The target is a NUDIX domain-containing protein from Bacillota, and the sequence used here may cover just one domain of it. Its binding site is made largely of loops and strands, with a small contribution from helical residues.

Target sequence: MGYIQTIRKKVGHDRIVAVGAGVFVYQDRKVLLQKRKDNLCWALHGGIVEMGEEVEDAAKRELYEETGLVANKLELLGVFSGETRMYTYPNGDEVYLIGIVYVCNDFSGELIPETDETLELKWFDIDDLPQQISPPNIKPLESFVQFMKARSM

The starting design was a minibinder of 92 residues: NNDGLSPEEAKRRRDEAIERMLEVLEKMRKEIEEEPPNITPEEIEEALDRAVEEILEEVGETPDLRRWVQGTFKQNLGLDEQNLERLRKAAQ

Computed backbone of the complex, before any changes:
């Protein structure tokens, strides 16, 4: 049983501080996104950092669990905090979710089509991104697009 | 305890609701994205309220499931103030 499941039994829906680690996986001009079952929005791959876990290891673990991909190398995109990270899940759970976000274009493995938490995995061109982006991912995705544009020069 | 439901039953009801919610969201988004739009913010709220009741009647209501369905509709449509103003102007 992970940290979040344990703390929710103690505090219910009350706001907690948590650290998330996530990855934008890209190849050429496309990014891999997932449609999440918890809010039916598109998101990057990631989840909560567990007690004692290195953040980079959490990002790789979540990527593998959610997509089947094994990241060989991660590059830090940024750390996202402040008001835009005050988030309420559809089920009413409240979090201040500090996000540590990586990018990855050096990976292996085969995509898993669906999991208990993911409806769909899809590659999107960075000029044709979906509109329904999970709210915590909006600013990270904007930063990712800027990262991609800088590299295309 | 999920309102007296096992975790498996709670999950099953959620999964059944997802298919209906995706249909509602697809239809609603098409109407919101029309130029000019043919739906007002008030009509959106009314349609969502009806959809919530219909889904819960079909899959079996609990307070947790109601909260989740309502929260998902609100969050997924992502109607910010700019989008709402566009819809209001088109209705005039």
């Amino acid at each position: 049983m992970g940290y979040i499941q344990t703390i929710r039994k103690k505090v219910g829906h009350d706001r907690i501080v948590a650290v998330g680690a996530g990855v934008f996986v890209y190849q050429d001009r496309k990014v891999l996104l997932q449609k999440r079952k918890d809010n039916l929005c598109w998101a990057l791959h990631g989840g909560i950092v567990e007690m004692g876990e290195e953040v980079e290891d959490a990002a790789k673990r979540e990527l593998y669990e959610e997509t089947g991909l094994v990241a060989n190398k991660l590059e830090l995109l940024g750390v996202f905090s402040g008001e835009t990270r005050m988030y309420t899940y559809p089920n009413g759970d409240e979090v201040y979710l500090i996000g540590i976000v990586y990018v990855c274009n050096d990976f292996s493995g085969e995509l898993i089509p669906e999991t208990d938490e993911t409806l769909e995995l899809k590659w999107f061109d960075i000029d044709d991104l979906p509109q329904q982006i999970s709210p915590p991912n909006i600013k990270p995705l904007e930063s990712f697009v800027q990262f991609m544009k800088a590299r295309s020069m | 305890n999920n309102d007296g439901l096992s975790p498996e039953e709670a999950k099953r009801r959620r999964d059944e609701a997802i298919e209906r919610m995706l249909e509602v969201l697809e239809k609603m988004r098409k109407e919101i994205e029309e130029e000019p739009p043919n739906i007002t913010p008030e009509e959106i709220e009314e349609a969502l309220d009806r959809a919530v009741e219909e889904i819960l009647e079909e899959v079996g209501e609990t307070p947790d499931l109601r909260r989740w369905v309502q929260g998902t509709f609100k969050q997924n449509l992502g109607l910010d103030e700019q989008n709402l103003e566009r819809l209001r102007k088109a209705a005039q």

Every structure and outcome here was predicted, and none came from a binding experiment.

On the binder's first helix, Ile18, Met21, Leu22 and Leu25 gathered around the target's Leu40. On its third helix, Arg67 and Trp68 met the target loop carrying Pro90 and Asn91, while Thr72, Gln75 and Asn76 lay around the target's Asn39. Each mutant was made from, and compared with, the best design so far, called the incumbent.

## Arg67Gln/Gly71Val

The first mutant, Arg67Gln/Gly71Val, ranked lower than the starting design. Arg67 had rested against the target's Asn91, whereas the shorter glutamine only grazed that loop. One turn along the third helix, valine made fuller contact with the target's Pro90 than glycine had, but the binder's Trp68 lost its contact with Asn91. Either edit could have been responsible, and neither was kept.

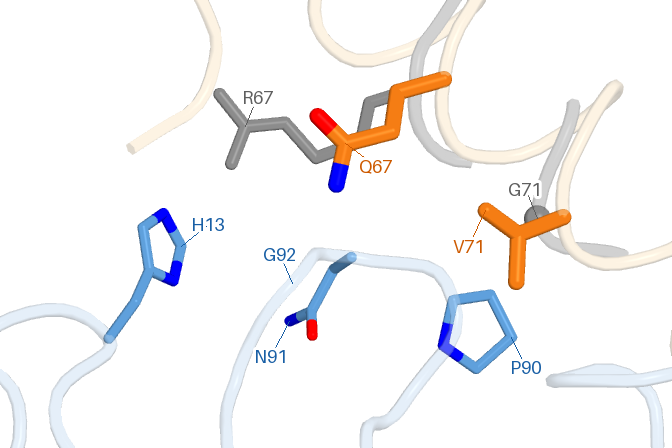
Arg67Gln/Gly71Val near the target's His13, Pro90, Asn91 and Gly92, with old side chains in gray, new ones in orange and target residues in blue. Here and below, any dashes link polar atoms that lie close in one sampled model; the description keeps to bonds found in a majority of the models.

## Trp68Tyr/Gln75Glu

Trp68Tyr/Gln75Glu scored far below the starting design. Trp68 had hydrogen-bonded to the backbone of the target's Asp38, and Gln75 to the target's Asn39 and Tyr87. The mutant could not be placed reliably, so its contacts are unknown. A negative charge against the target's Tyr87 and Pro135 may have been costly, though the tyrosine could also have contributed.

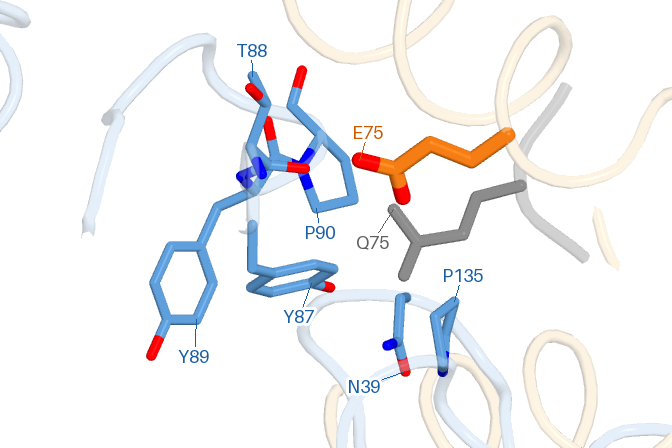
Gln75Glu, overlaid on the earlier design's pose, with the target's Asn39, Tyr87, Pro90 and Pro135.

## Ile18His

In the first helix, Ile18His also ranked far lower. Isoleucine had nestled against the target's Lys37, Leu40 and Leu119, and no dependable binding arrangement emerged with histidine. Leucines and the carbon stem of a lysine offer a greasy surface, which probably suited a polar ring poorly.

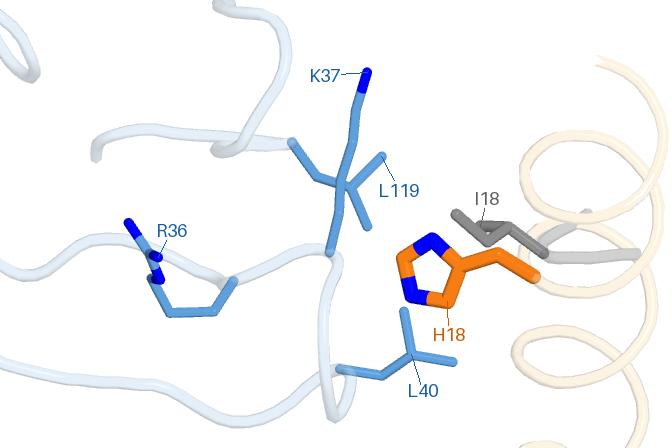
Ile18His, superimposed on the earlier design's pose, beside the target's Lys37, Leu40 and Leu119.

## Thr72Val

Thr72Val ranked higher than the starting design and became the incumbent. This third-helix threonine had lain against the target's Asn39 and Leu40, and valine kept those contacts while adding Pro90. The edit swaps a hydroxyl for a methyl with little change in shape. Since the hydroxyl had shown no hydrogen bond to the target, a fully nonpolar group was plausibly the better fit.

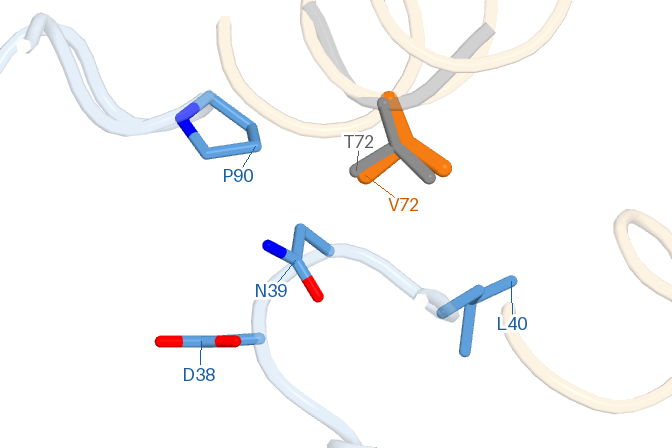
Thr72Val among the target's Asp38, Asn39, Leu40 and Pro90.

## Trp68Phe/Gln75Ile

With Trp68Phe/Gln75Ile, the design scored above the incumbent, and both edits were carried forward. Phenylalanine gave up tryptophan's hydrogen bond to the target's Asp38 backbone and its contact with Asn91, resting on Asp38 and Pro90. Isoleucine lost glutamine's hydrogen bond to the target's Tyr87, but stayed against Tyr87 and Pro135 and reached Pro90. The binder's Leu79 also picked up the target's Gln132. Nonpolar contact with tyrosine and proline rings seems to have outweighed the lost bonds, although the credit belongs to the pair.

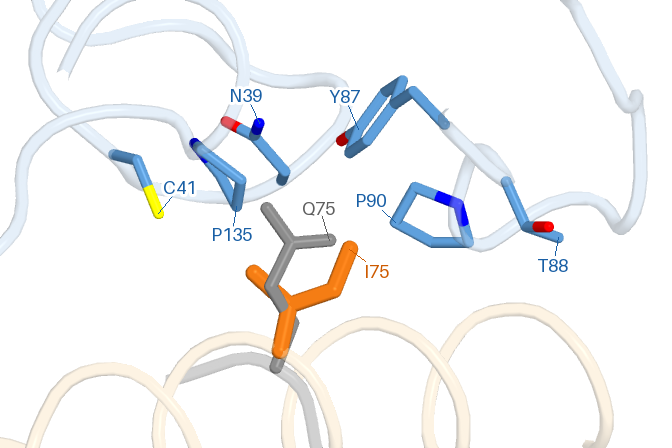
Gln75Ile with the target's Asn39, Tyr87, Pro90 and Pro135.

## Gly71Val/Asn76Tyr

Gly71Val/Asn76Tyr ranked far lower than the new incumbent. Gly71 had only brushed the target's Pro90, while Asn76 had hydrogen-bonded to the backbone of the target's Asn39. The mutant had no trustworthy placement. Both edits added bulk to the third helix, so crowding is a reasonable guess, along with the loss of asparagine's amide.

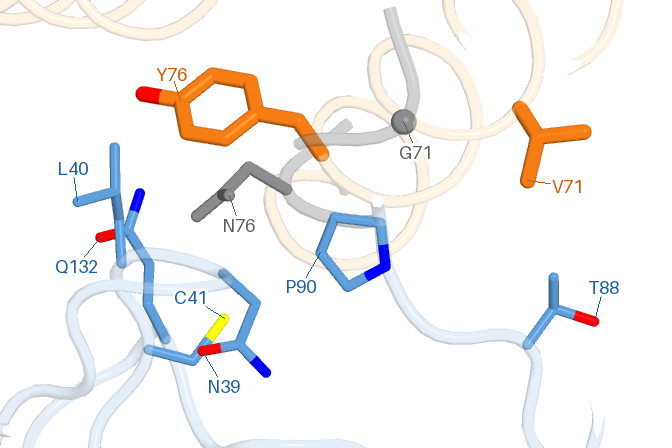
Gly71Val/Asn76Tyr near the target's Asn39, Cys41, Pro90 and Gln132.

## Val72Lys

The Val72Lys mutant scored far below the incumbent. Valine had fitted among the target's Asn39, Leu40 and Pro90, but with lysine the binder's position was uncertain. A long, charged side chain probably found neither room nor enough water in a spot that had accepted threonine and favored valine.

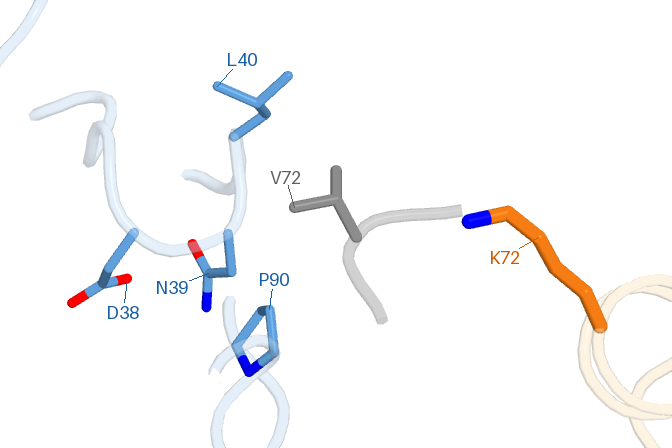
Val72Lys, laid over the earlier design's pose, with the target's Asp38, Asn39, Leu40 and Pro90.

## Asp80Phe

Farther along the third helix, Asp80Phe ranked higher and was kept. Aspartate had hydrogen-bonded to the target's Gln132, and phenylalanine leaned against that loop residue instead. The binder's Asn76 gained a hydrogen bond to Gln132, and its Leu25 regained contact with the target's Leu40. The likely benefit was that the glutamine acquired a broad ring to lie against while still having a polar partner.

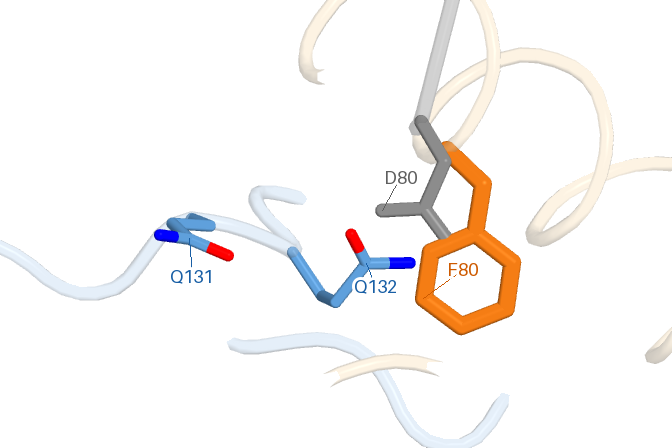
Asp80Phe beside the target's Gln131 and Gln132.

## Ile75Met/Asn76Thr

Together, Ile75Met/Asn76Thr scored far below the incumbent. Methionine retained isoleucine's contacts with the target's Tyr87, Pro90 and Pro135 and added Asn39. Threonine, however, lost asparagine's hydrogen bonds to the target's Asn39 backbone and Gln132, and only skimmed the latter. The contacts point to threonine's shorter reach as the problem, without clearing methionine.

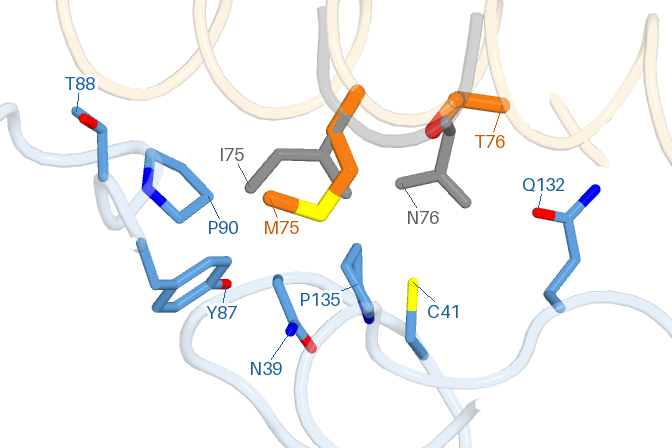
Ile75Met/Asn76Thr with the target's Asn39, Tyr87, Pro90, Gln132 and Pro135.

## Leu79Phe

Leu79Phe ranked lower. Leucine had touched the target's Gln132 from the third helix, and the larger ring extended to Cys41 as well. Meanwhile, the binder's Asn76 lost its bond to the target's Asn39 backbone, and the binder's Phe80 came away from Gln132. The added contact apparently came at the expense of more useful ones nearby.

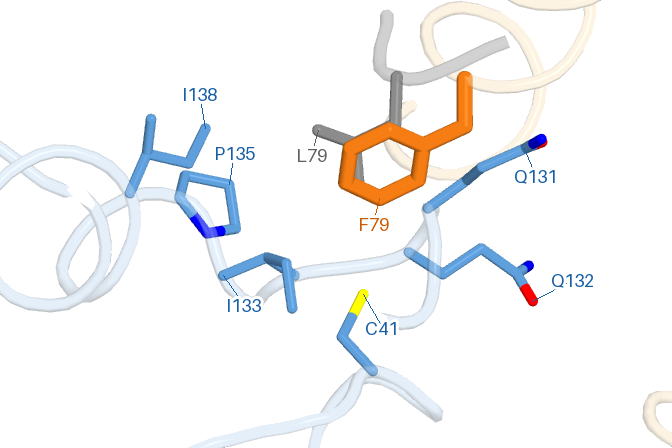
Leu79Phe near the target's Cys41, Gln132, Pro135 and Ile138.

## Gly71Ile

On its own, Gly71Ile scored far below the incumbent. Isoleucine pressed against the target's Pro90, which glycine had scarcely reached. The binder's Ile75 lost that same proline, however, and its Arg67 lost the target's Asn91. The branched side chain may have acted as a wedge between helix and loop.

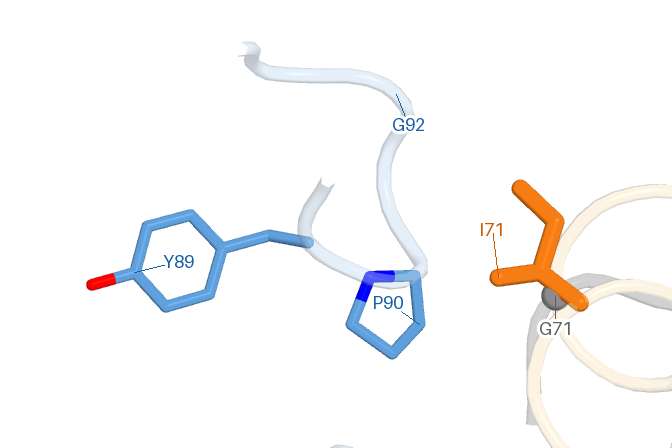
Gly71Ile beside the target's Tyr89, Pro90 and Gly92.

## Gly71Ala

The smaller edit Gly71Ala ranked lower than the incumbent too, though less severely. Alanine turned glycine's glancing touch on the target's Pro90 into a fuller contact, and it generally stabilizes helices, so neither the contacts nor helix preference explain the result. Taken with the valine and isoleucine mutants, it suggests that this loop left little room even for a methyl group.

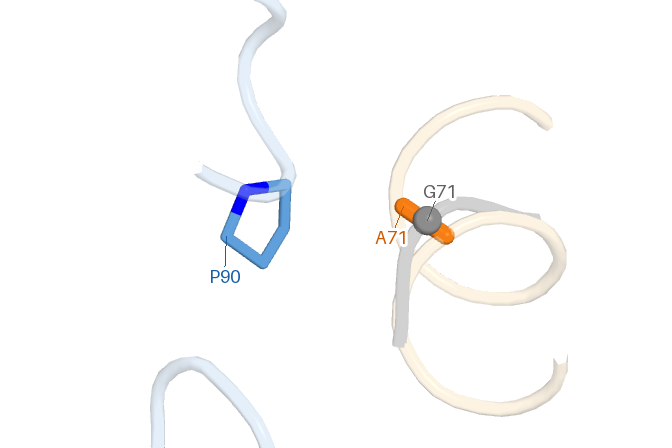
Gly71Ala next to the target's Pro90.

## Asn76Phe

Asn76Phe scored far below the incumbent. Asparagine had bridged the target's Asn39 backbone and Gln132, and the mutant yielded no reliable complex to inspect. A phenyl ring is bulkier and cannot make those hydrogen bonds. This single edit makes it more plausible that losing Asn76 also hurt the earlier tyrosine and threonine mutants.

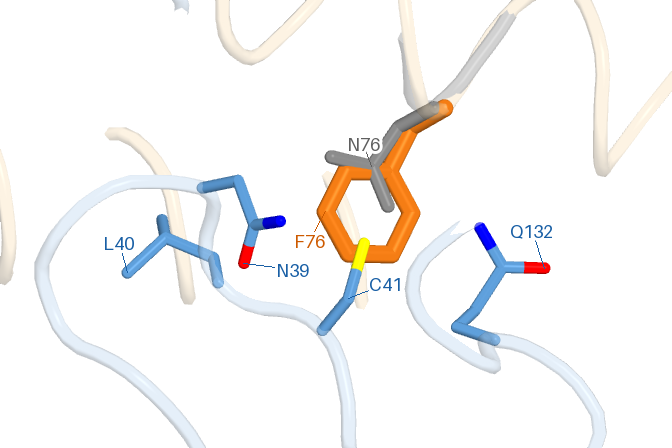
Asn76Phe, overlaid on the earlier design's pose, with the target's Asn39, Leu40, Cys41 and Gln132.

## Arg29Glu/Gln82Ile

Arg29Glu/Gln82Ile ranked about level with the incumbent, which stayed in place. In the first helix, arginine's faint contact with the target's Gln131 gave way to glutamate lying against Gln132. In the third, Gln82 had grazed the target's Ile138, and isoleucine found no consistent partner. The backbone of the binder's Asn76 gained a hydrogen bond to Gln132. Both edited positions were probably peripheral, though opposing effects could have cancelled.

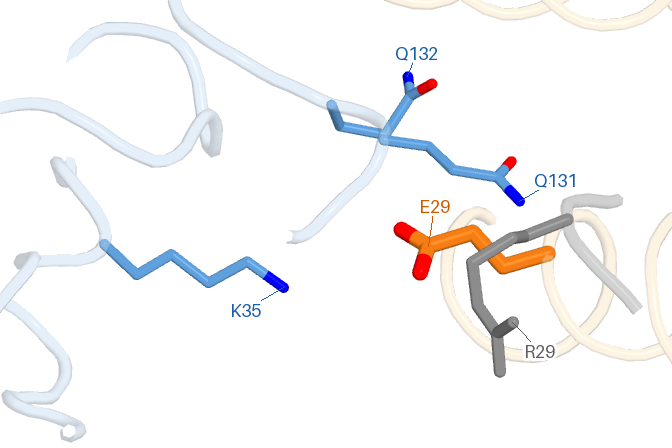
Arg29Glu near the target's Lys35, Gln131 and Gln132.

## Leu22Phe/Asn83Trp

Leu22Phe/Asn83Trp scored above the incumbent and replaced it. On the first helix, phenylalanine kept leucine's contacts with the target's Lys35 and Leu119 but let go of Leu40. On the third, tryptophan stayed against the target's Gln131 without asparagine's hydrogen bond.

Elsewhere, the binder's Arg67 gained a hydrogen bond to the target's His13, and the binder's Asn76 backbone gained one to the target's Gln132. The binder's Ile18 lost contact with Leu119. Larger rings may have covered the long lysine and glutamine side chains better, but neither edit was tested alone.

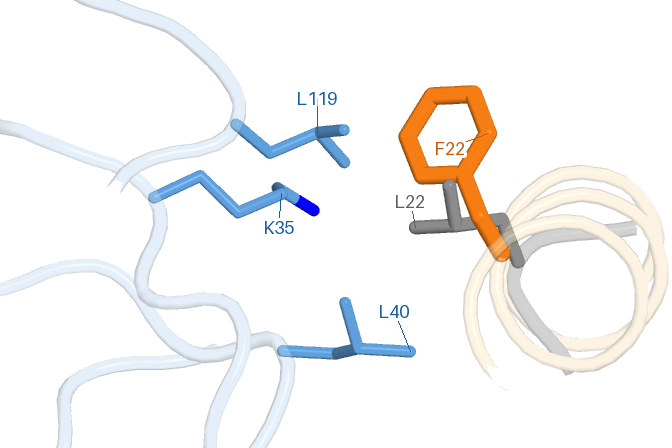
Leu22Phe with the target's Lys35, Leu40 and Leu119.

## What the target wants

The best design overall carried Leu22Phe/Trp68Phe/Thr72Val/Gln75Ile/Asp80Phe/Asn83Trp. It ranked far higher than the start, and its interface was predicted with confidence.

Final sequence: NNDGLSPEEAKRRRDEAIERMFEVLEKMRKEIEEEPPNITPEEIEEALDRAVEEILEEVGETPDLRRFVQGVFKINLGLFEQWLERLRKAAQ

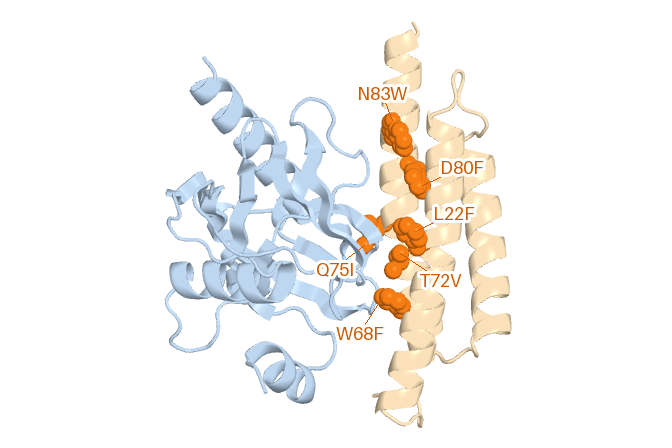
The whole final complex, with the target in pale blue, the binder in pale orange and side chains that differ from the start as orange spheres.

The predictions favor a mostly nonpolar third-helix face against the target's Leu40, Tyr87, Pro90 and Pro135. On the binder, that means a compact valine at 72, flanked by Phe68 and Ile75, which were favored as a pair. They also favor aromatic rings along the target's Gln131 and Gln132: the binder's Phe80 helped alone, and its Trp83 came in with Phe22 on the first helix. That helix supplies a hydrophobic patch, with Ile18, Met21, Phe22 and Leu25 covering the target's Lys35, Lys37, Leu40 and Leu119.

Amid this nonpolar surface, the predictions favor keeping the binder's Asn76, whose amide links the target's Asn39 backbone to Gln132, and the binder's Gly71, which appears to leave room for the target's Pro90. They argue against adding a side chain at binder position 71, replacing Asn76, or placing histidine at 18, lysine at 72 or phenylalanine at 79. Glutamate at 75 also looks best avoided, though it was only tried alongside another edit.